Substitutions in a minibinder designed against a PIG-L family deacetylase

The target was a PIG-L family deacetylase from Comamonadaceae.

Target sequence: MGSVNDAAARHIGAPQLPSARWQTWLSRHVPALQGPLVDPARRLVVVAPHPDDEVLACALLMQQHAACGGALHLVGVTDGEASHSQADLPPPDLHALRSRERREGLVRLGLGHMPMTPLHLPDGGVAEAGARLHAALLALLRPGDALVTTWHLDGHPDHECCGRVAMDVARRLSLPLLQAPVWMWHWAEPAMPRIPWHQLYAMGAPALARMCKAAALQAHQSQLSPRSASLPAVLDSSILERALWPHEYFFIYAS

Starting binder (90 residues): MSEVDKLFKKVMKSKTPEELKKYASKMFKEMIKDFENSVDGLFFKEALYNIEDSPDLDLDDPEYRKKVKKLVKIMYEEYKKLKKKKEEKE

Computed backbone of the complex, before any changes:
Amino acid sequence: MGSVNDAAARHIGAPQLPSARWQTWLSRHVPALQGPLVDPARRLVVVAPHPDDEVLACALLMQQHAACGGALHLVGVTDGEASHSQADLPPPDLHALRSRERREGLVRLGLGHMPMTPLHLPDGGVAEAGARLHAALLALLRPGDALVTTWHLDGHPDHECCGRVAMDVARRLSLPLLQAPVWMWHWAEPAMPRIPWHQLYAMGAPALARMCKAAALQAHQSQLSPRSASLPAVLDSSILERALWPHEYFFIYAS
Amino acid sequence: MSEVDKLFKKVMKSKTPEELKKYASKMFKEMIKDFENSVDGLFFKEALYNIEDSPDLDLDDPEYRKKVKKLVKIMYEEYKKLKKKKEEKE
């Protein structure tokens, strides 16, 4: 009933539908692309708002691209340093902890040598730092690159900002852009009006790649444990069930 | 030595695709019993599904088997850490 463009309609909470209802609908309505999703000749630049987003959103895509001989580059937008900001006894030095978890996750994907550019923008404050993100991407991107990031209507403000900035930069540079929904599965309904379902595509992957994705998510232990007696884990069963689907999903926009 | 530890050794010593699949499947089933109602169990359930039910798991290729064994070792080590944490809370 509410417009998908209204931020109140995109509120992140408990999922509206069970994982299985989404999988049934997606299998019937979202085409699975044959062959590589990104031209292997392109460097695929992954713009991850927080450590773990690259695994939640596109671990299968990264593995496919590398398996086809494609070059990869990770842009870590924040260090995820605010994930325990409301915990009574947060872990010391979350910047370092989450950086270590990210590297171990990449190792489990077979991507331990993936080049990375950390931007160190404020976790929870990416929209306010949007001009810095924009400038950093313009400086890093090259002709012939492709971009992947989070969906610009995903619900999380940092994800949405990364998506919006990436859309502008990709348009200016005439680069392909893929956008992965991460939280959309929680607030949206199948066939919901004004979600661009016709631009959504599925990507499957071999069993080994899916097992590696699961192992890589396990590396993010600080996000899988309750943050305090009253604060649940950042990554609970609802987001993990969707992240562990046998397909990844991307909105693909014509450049 | 736990049943998981015994099965892990058999996975690593396995010589055939059939042995690898058999022992890895049994090992993940035992791991799931310890974490059946938690998010930690989701990762072991996913691994089990892919070992047993995926038609594209090419275990006839020795290089592919090496990659599968490396992954099994990673998940076994994670299981051991999680088991230790669970025992310390009890």

The site was largely helical, comprising target residues from Pro206 to Leu224 and from Leu235 to Leu244, together with Arg108. The binder met it with helices 3 and 4 and the loop between them. All structures and outcomes were computed rather than measured, and real binding may differ. Each design was made from, and compared with, the best so far (the baseline).

1. F43H and E78A were introduced together. Binder Phe43 had lain against target Ala214, Leu217, Gln218, Leu224, Leu240 and Leu244, while Glu78 formed a salt bridge with target Arg108 and touched Gln218. Against the baseline, the variant lost heavily on predicted affinity. His43 hydrogen-bonded to the Ala214 backbone but left Leu224 and Leu244, and Ala78 gave up the salt bridge. A polar ring may have suited this mostly nonpolar pocket poorly, although the two effects were not separated.

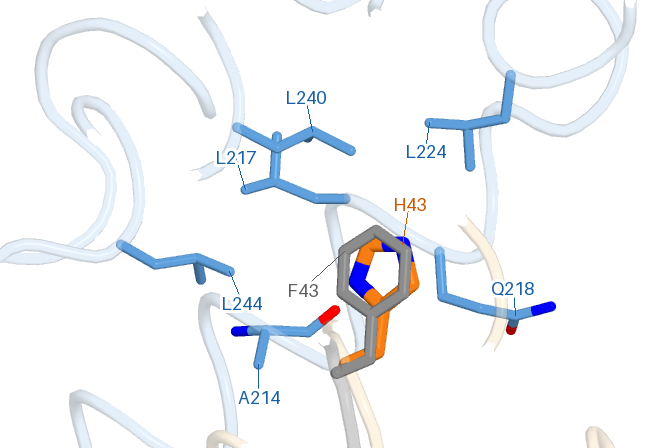
F43H with target Ala214, Leu217, Gln218, Leu224, Leu240 and Leu244; in close-ups the old side chain is gray, the new one orange and target residues blue. Dashes in these pictures mark polar contacts in a single prediction; some don't hold up in repeat predictions, and the text doesn't count them.

2. N50L replaced a binder asparagine that touched target Ala207, Arg210 and Met211 and hydrogen-bonded to Arg210. In this binder, N50L boosted predicted binding and was carried forward. Leu50 kept the same neighbors without the hydrogen bond, and binder Glu46 gained a salt bridge with Arg210. Leucine probably matched the nonpolar surface better while leaving the arginine free for a charged partner.

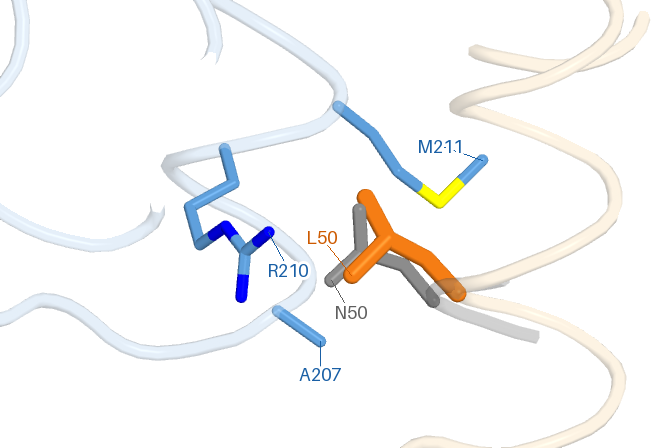
N50L with target Ala207, Arg210 and Met211.

3. I51V and Y64E altered binder residues resting on target Met211 and Leu208, respectively. The variant was predicted to bind about as well as the baseline, which was retained. Val51 still reached Met211, whereas Glu64 only grazed Leu208. Binder Leu71 picked up Leu208, perhaps compensating for the tyrosine.

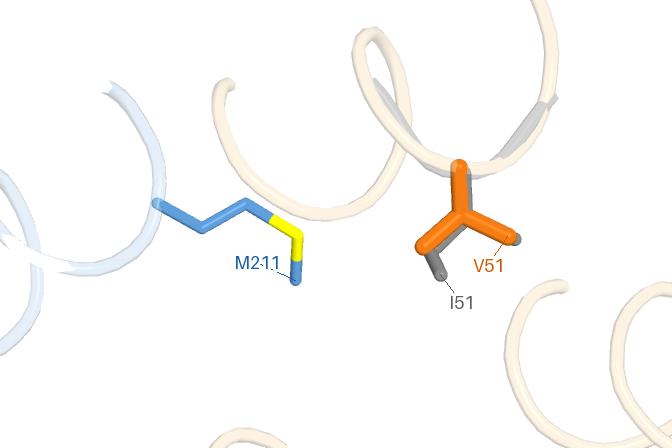
I51V with target Met211.

4. I74N was combined with K85Q. Binder Ile74 had leaned on target Arg108, and Lys85 had only brushed Gln221. The computed effect on binding was negative, and the pair was dropped. Asn74 remained against Arg108, while Gln85 had no lasting contact. These small differences did not explain the loss.

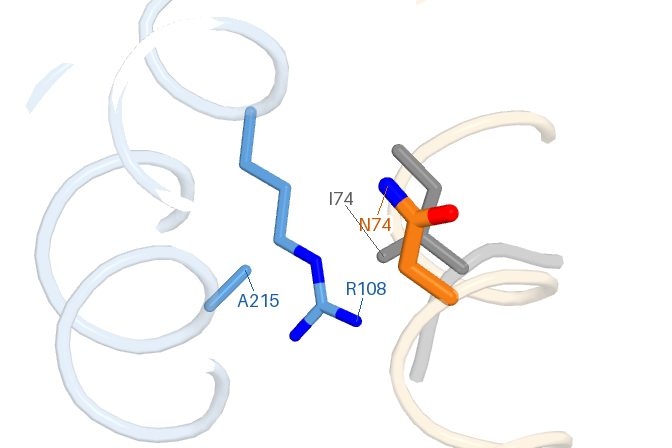
I74N with target Arg108 and Ala215.

5. L42S and K67E changed binder Leu42, which covered target Ser237 and Leu240, and Lys67, which lay on Leu208. Predicted binding went down, and neither was kept. Glu67 still touched Leu208, but Ser42 no longer engaged the target. Lost nonpolar packing was a plausible cause, though the charge reversal at 67 could have contributed.

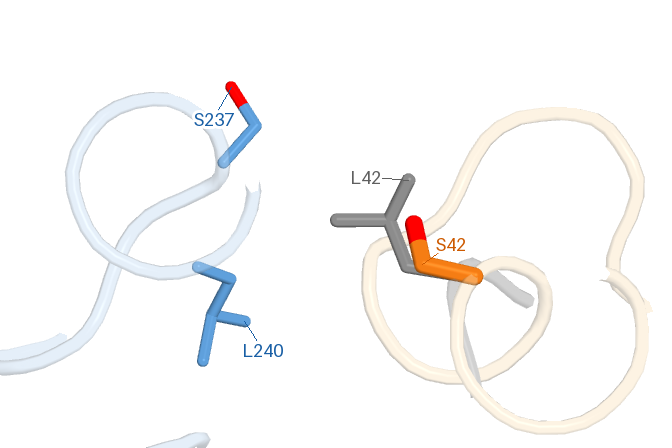
L42S with target Ser237 and Leu240.

6. D56H was paired with V68L. Asp56, in the binder loop, had touched target Pro206 and hydrogen-bonded to the Ala207 backbone; Val68 had scarcely reached Leu208. The variant tied with the baseline on predicted affinity and was not adopted. His56 made no stable contact, while Leu68 settled against target Met211, so a loss and a gain may have canceled.

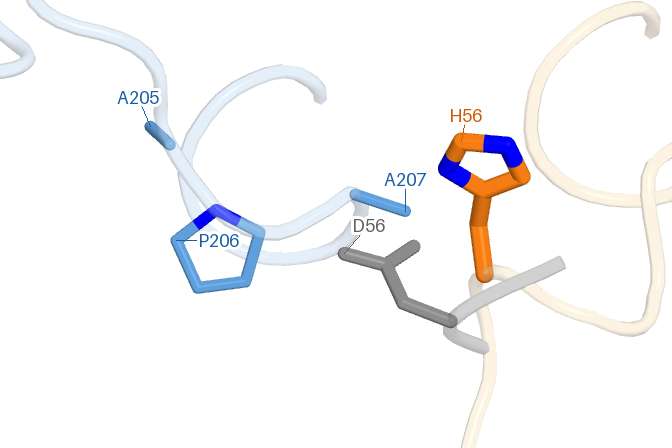
D56H with target Ala205, Pro206 and Ala207.

7. D56M alone replaced the same binder aspartate beside target Pro206 and Ala207. It reduced predicted binding and was discarded. Met56 had no persistent contact with the target. Aspartate is well suited to accepting a backbone hydrogen bond at the start of a helix, and losing it probably carried a cost that Leu68 may have masked in design 6.

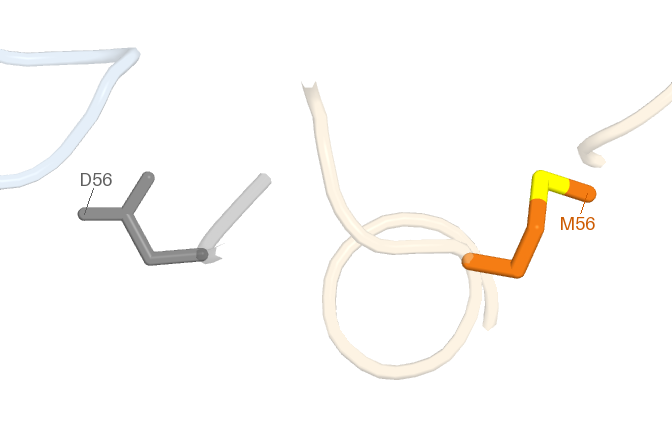
D56M, with the old binder laid onto the new pose and no target residue near enough to draw.

8. F43Y added a hydroxyl to the binder ring seated among target Ala214, Gln218 and leucines 217, 224, 240 and 244. The variant was expected to bind less well, and the baseline stood. Tyr43 lost Leu244, and binder Leu42 lost Leu240. As with histidine, the pocket seemed to accommodate a polar group poorly.

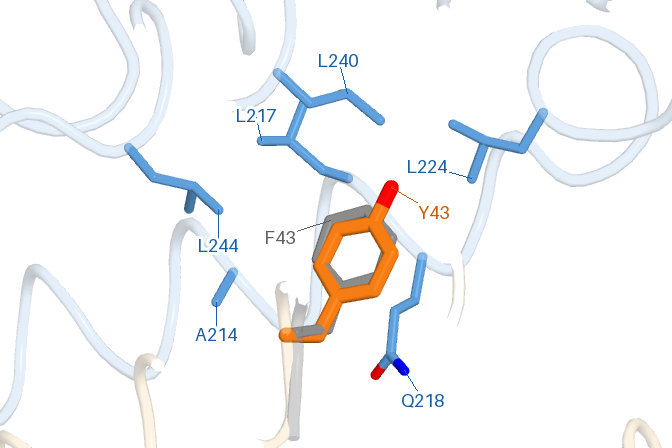
F43Y with target Ala214, Leu217, Gln218, Leu224, Leu240 and Leu244.

9. V39P replaced a binder valine lying against target Leu224, Asp236, Ser237 and Leu240. Its modeled effect on binding was neutral, so Val39 stayed. Pro39 kept Asp236 and Ser237 but left both leucines, and binder Leu42 shifted from Leu240 to Glu241. Proline is often tolerated near the start of a helix, which may have applied here.

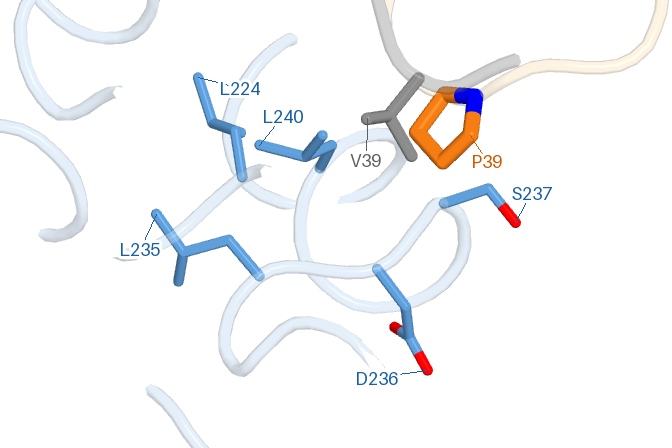
V39P with target Leu224, Leu235, Asp236, Ser237 and Leu240.

10. F44M and E78D were made together. Binder Phe44 had only skimmed target Gln218, while Glu78 paired with Arg108 and touched Gln218. Predicted binding stayed put, as did the baseline. Met44 made no regular contact, and Asp78 preserved both interactions, suggesting that the shorter acid sufficed.

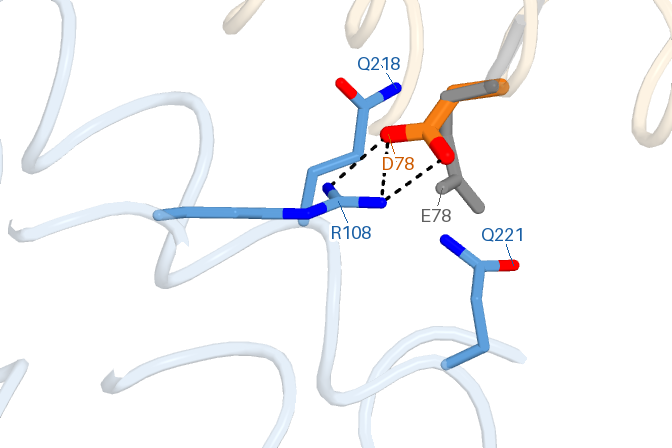
E78D with target Arg108, Gln218 and Gln221.

11. D40N and A47M changed two marginal binder residues: Asp40 had hardly met target Gln218 and Gln221, and Ala47 had fallen just short of Met211. The variant won on predicted affinity and became the baseline. Asn40 hydrogen-bonded to both glutamines. Met47 packed against Met211, which also gained binder Leu57 and lost Ile51. An amide able to donate and accept hydrogen bonds, a longer nonpolar side chain, or both could have accounted for the gain.

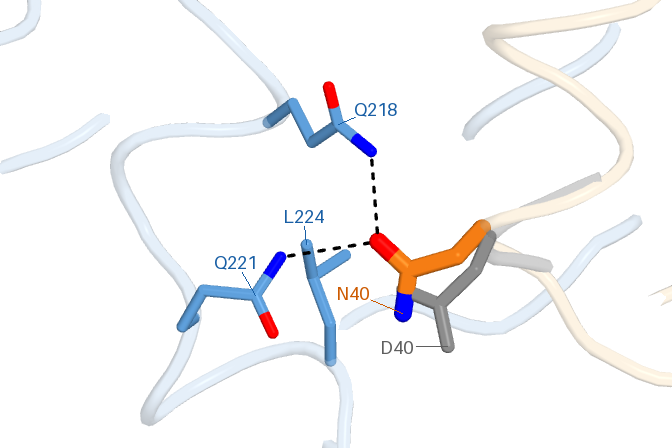
D40N with target Gln218, Gln221 and Leu224.

12. F43L removed the binder's aromatic ring from the pocket formed by target Ala214, Gln218 and the four leucines. It did not alter predicted binding and was not retained. Leu43 lost Leu224 and Leu240, while binder Phe44 gained Gln218 and Met75 gained Ala215. Taken with the histidine and tyrosine designs, this suggested that nonpolar character mattered more than aromaticity.

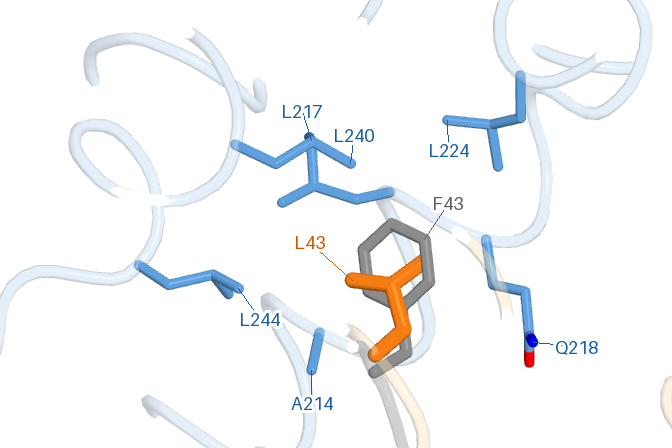
F43L with target Ala214, Leu217, Gln218, Leu224, Leu240 and Leu244.

13. K33R changed a lysine in binder helix 2 that had no consistent target contact. The variant was computed to bind about equally well, and the baseline was unchanged. Arg33 also stayed off the target, as might be expected of a conservative exchange outside the interface.

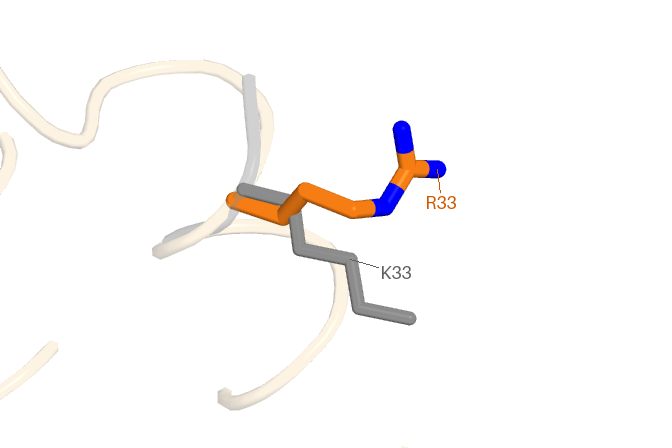
K33R, with no target residue near enough to draw.

14. E78F replaced the binder glutamate that paired with target Arg108 and touched Gln218 and Gln221. The predicted effect was neutral, and Glu78 was kept. Phe78 touched only Gln218. Binder Asn40 lost its hydrogen bond to Gln218, Val39 left Leu224 and Leu240, and Met75 gained Ala215. The salt bridge thus appeared dispensable, at least with a large side chain in its place.

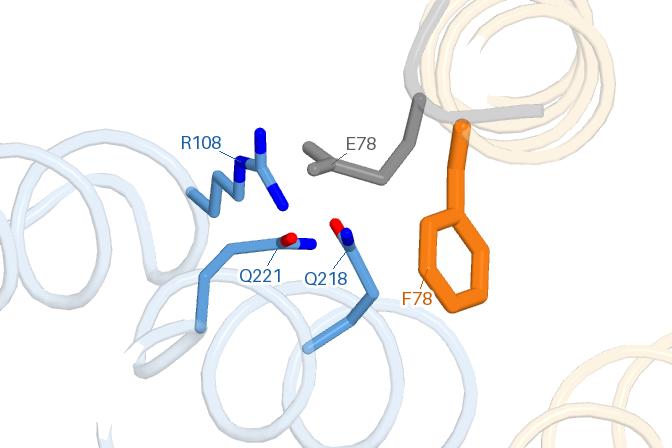
E78F with target Arg108, Gln218 and Gln221.

15. K9L altered a lysine in binder helix 1 that did not engage the target. Modeled binding stayed level, and the substitution was set aside. Leu9 likewise found no partner, presumably because it lay away from the site.

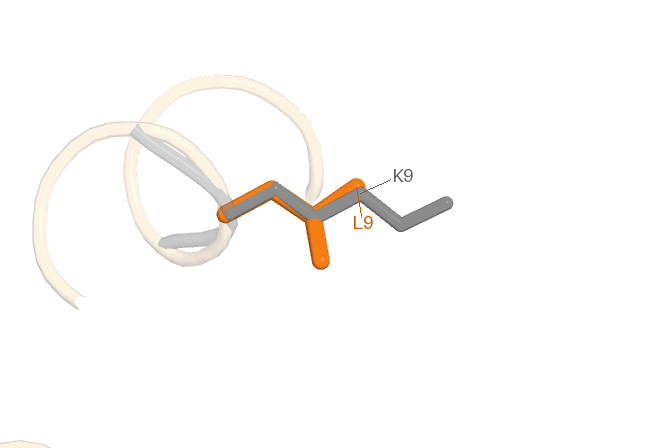
K9L, with no target residue near enough to draw.

16. V39P was repeated on the baseline containing Asn40 and Met47, where binder Val39 still touched target Leu224, Asp236, Ser237 and Leu240. The variant tied on predicted affinity and was not kept. Pro39 only brushed Leu224, Leu235, Asp236 and Leu240, while binder Met75 gained Ala214. Close packing at position 39 apparently contributed little.

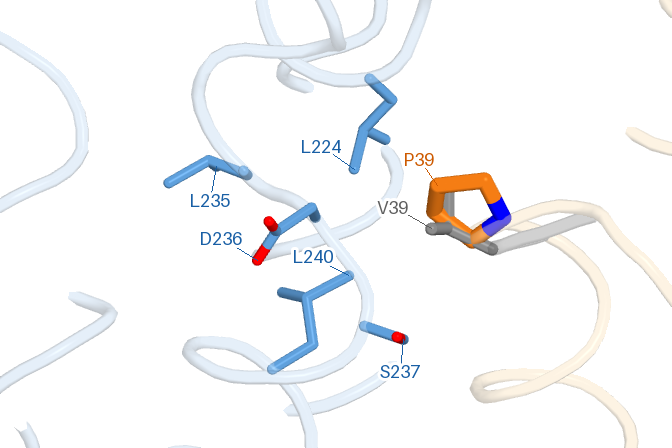
V39P with target Leu224, Leu235, Asp236, Ser237 and Leu240.

The best binder overall was design 11, carrying D40N, A47M and N50L. It was predicted to bind better than the starting design, and its interface was modeled with confidence.

Final binder: MSEVDKLFKKVMKSKTPEELKKYASKMFKEMIKDFENSVNGLFFKEMLYLIEDSPDLDLDDPEYRKKVKKLVKIMYEEYKKLKKKKEEKE

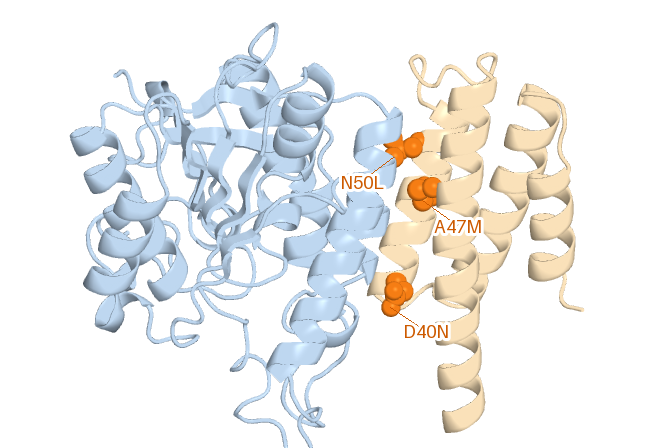
The whole final complex, with the target pale blue, the binder pale orange and side chains that differ from the start as orange spheres.

The predictions favored a nonpolar face on binder helix 3, with phenylalanine or leucine at 43 in the target's leucine-lined pocket and leucine at 50 against Ala207, Arg210 and Met211. They also favored Asn40 facing target Gln218 and Gln221 together with Met47 on Met211, although these were tested only as a pair. At the edges, binder Asp56 bonded to the Ala207 backbone appeared worth keeping, and Glu46 paired with target Arg210 in the best design. Binder positions 39 and 78 accepted quite different side chains, and changes at 9 and 33 brought nothing. The predictions disfavored polar rings at 43 and methionine at 56. With less certainty, because each came with a second substitution, they also argued against replacing binder Leu42 or Ile74 with small polar residues.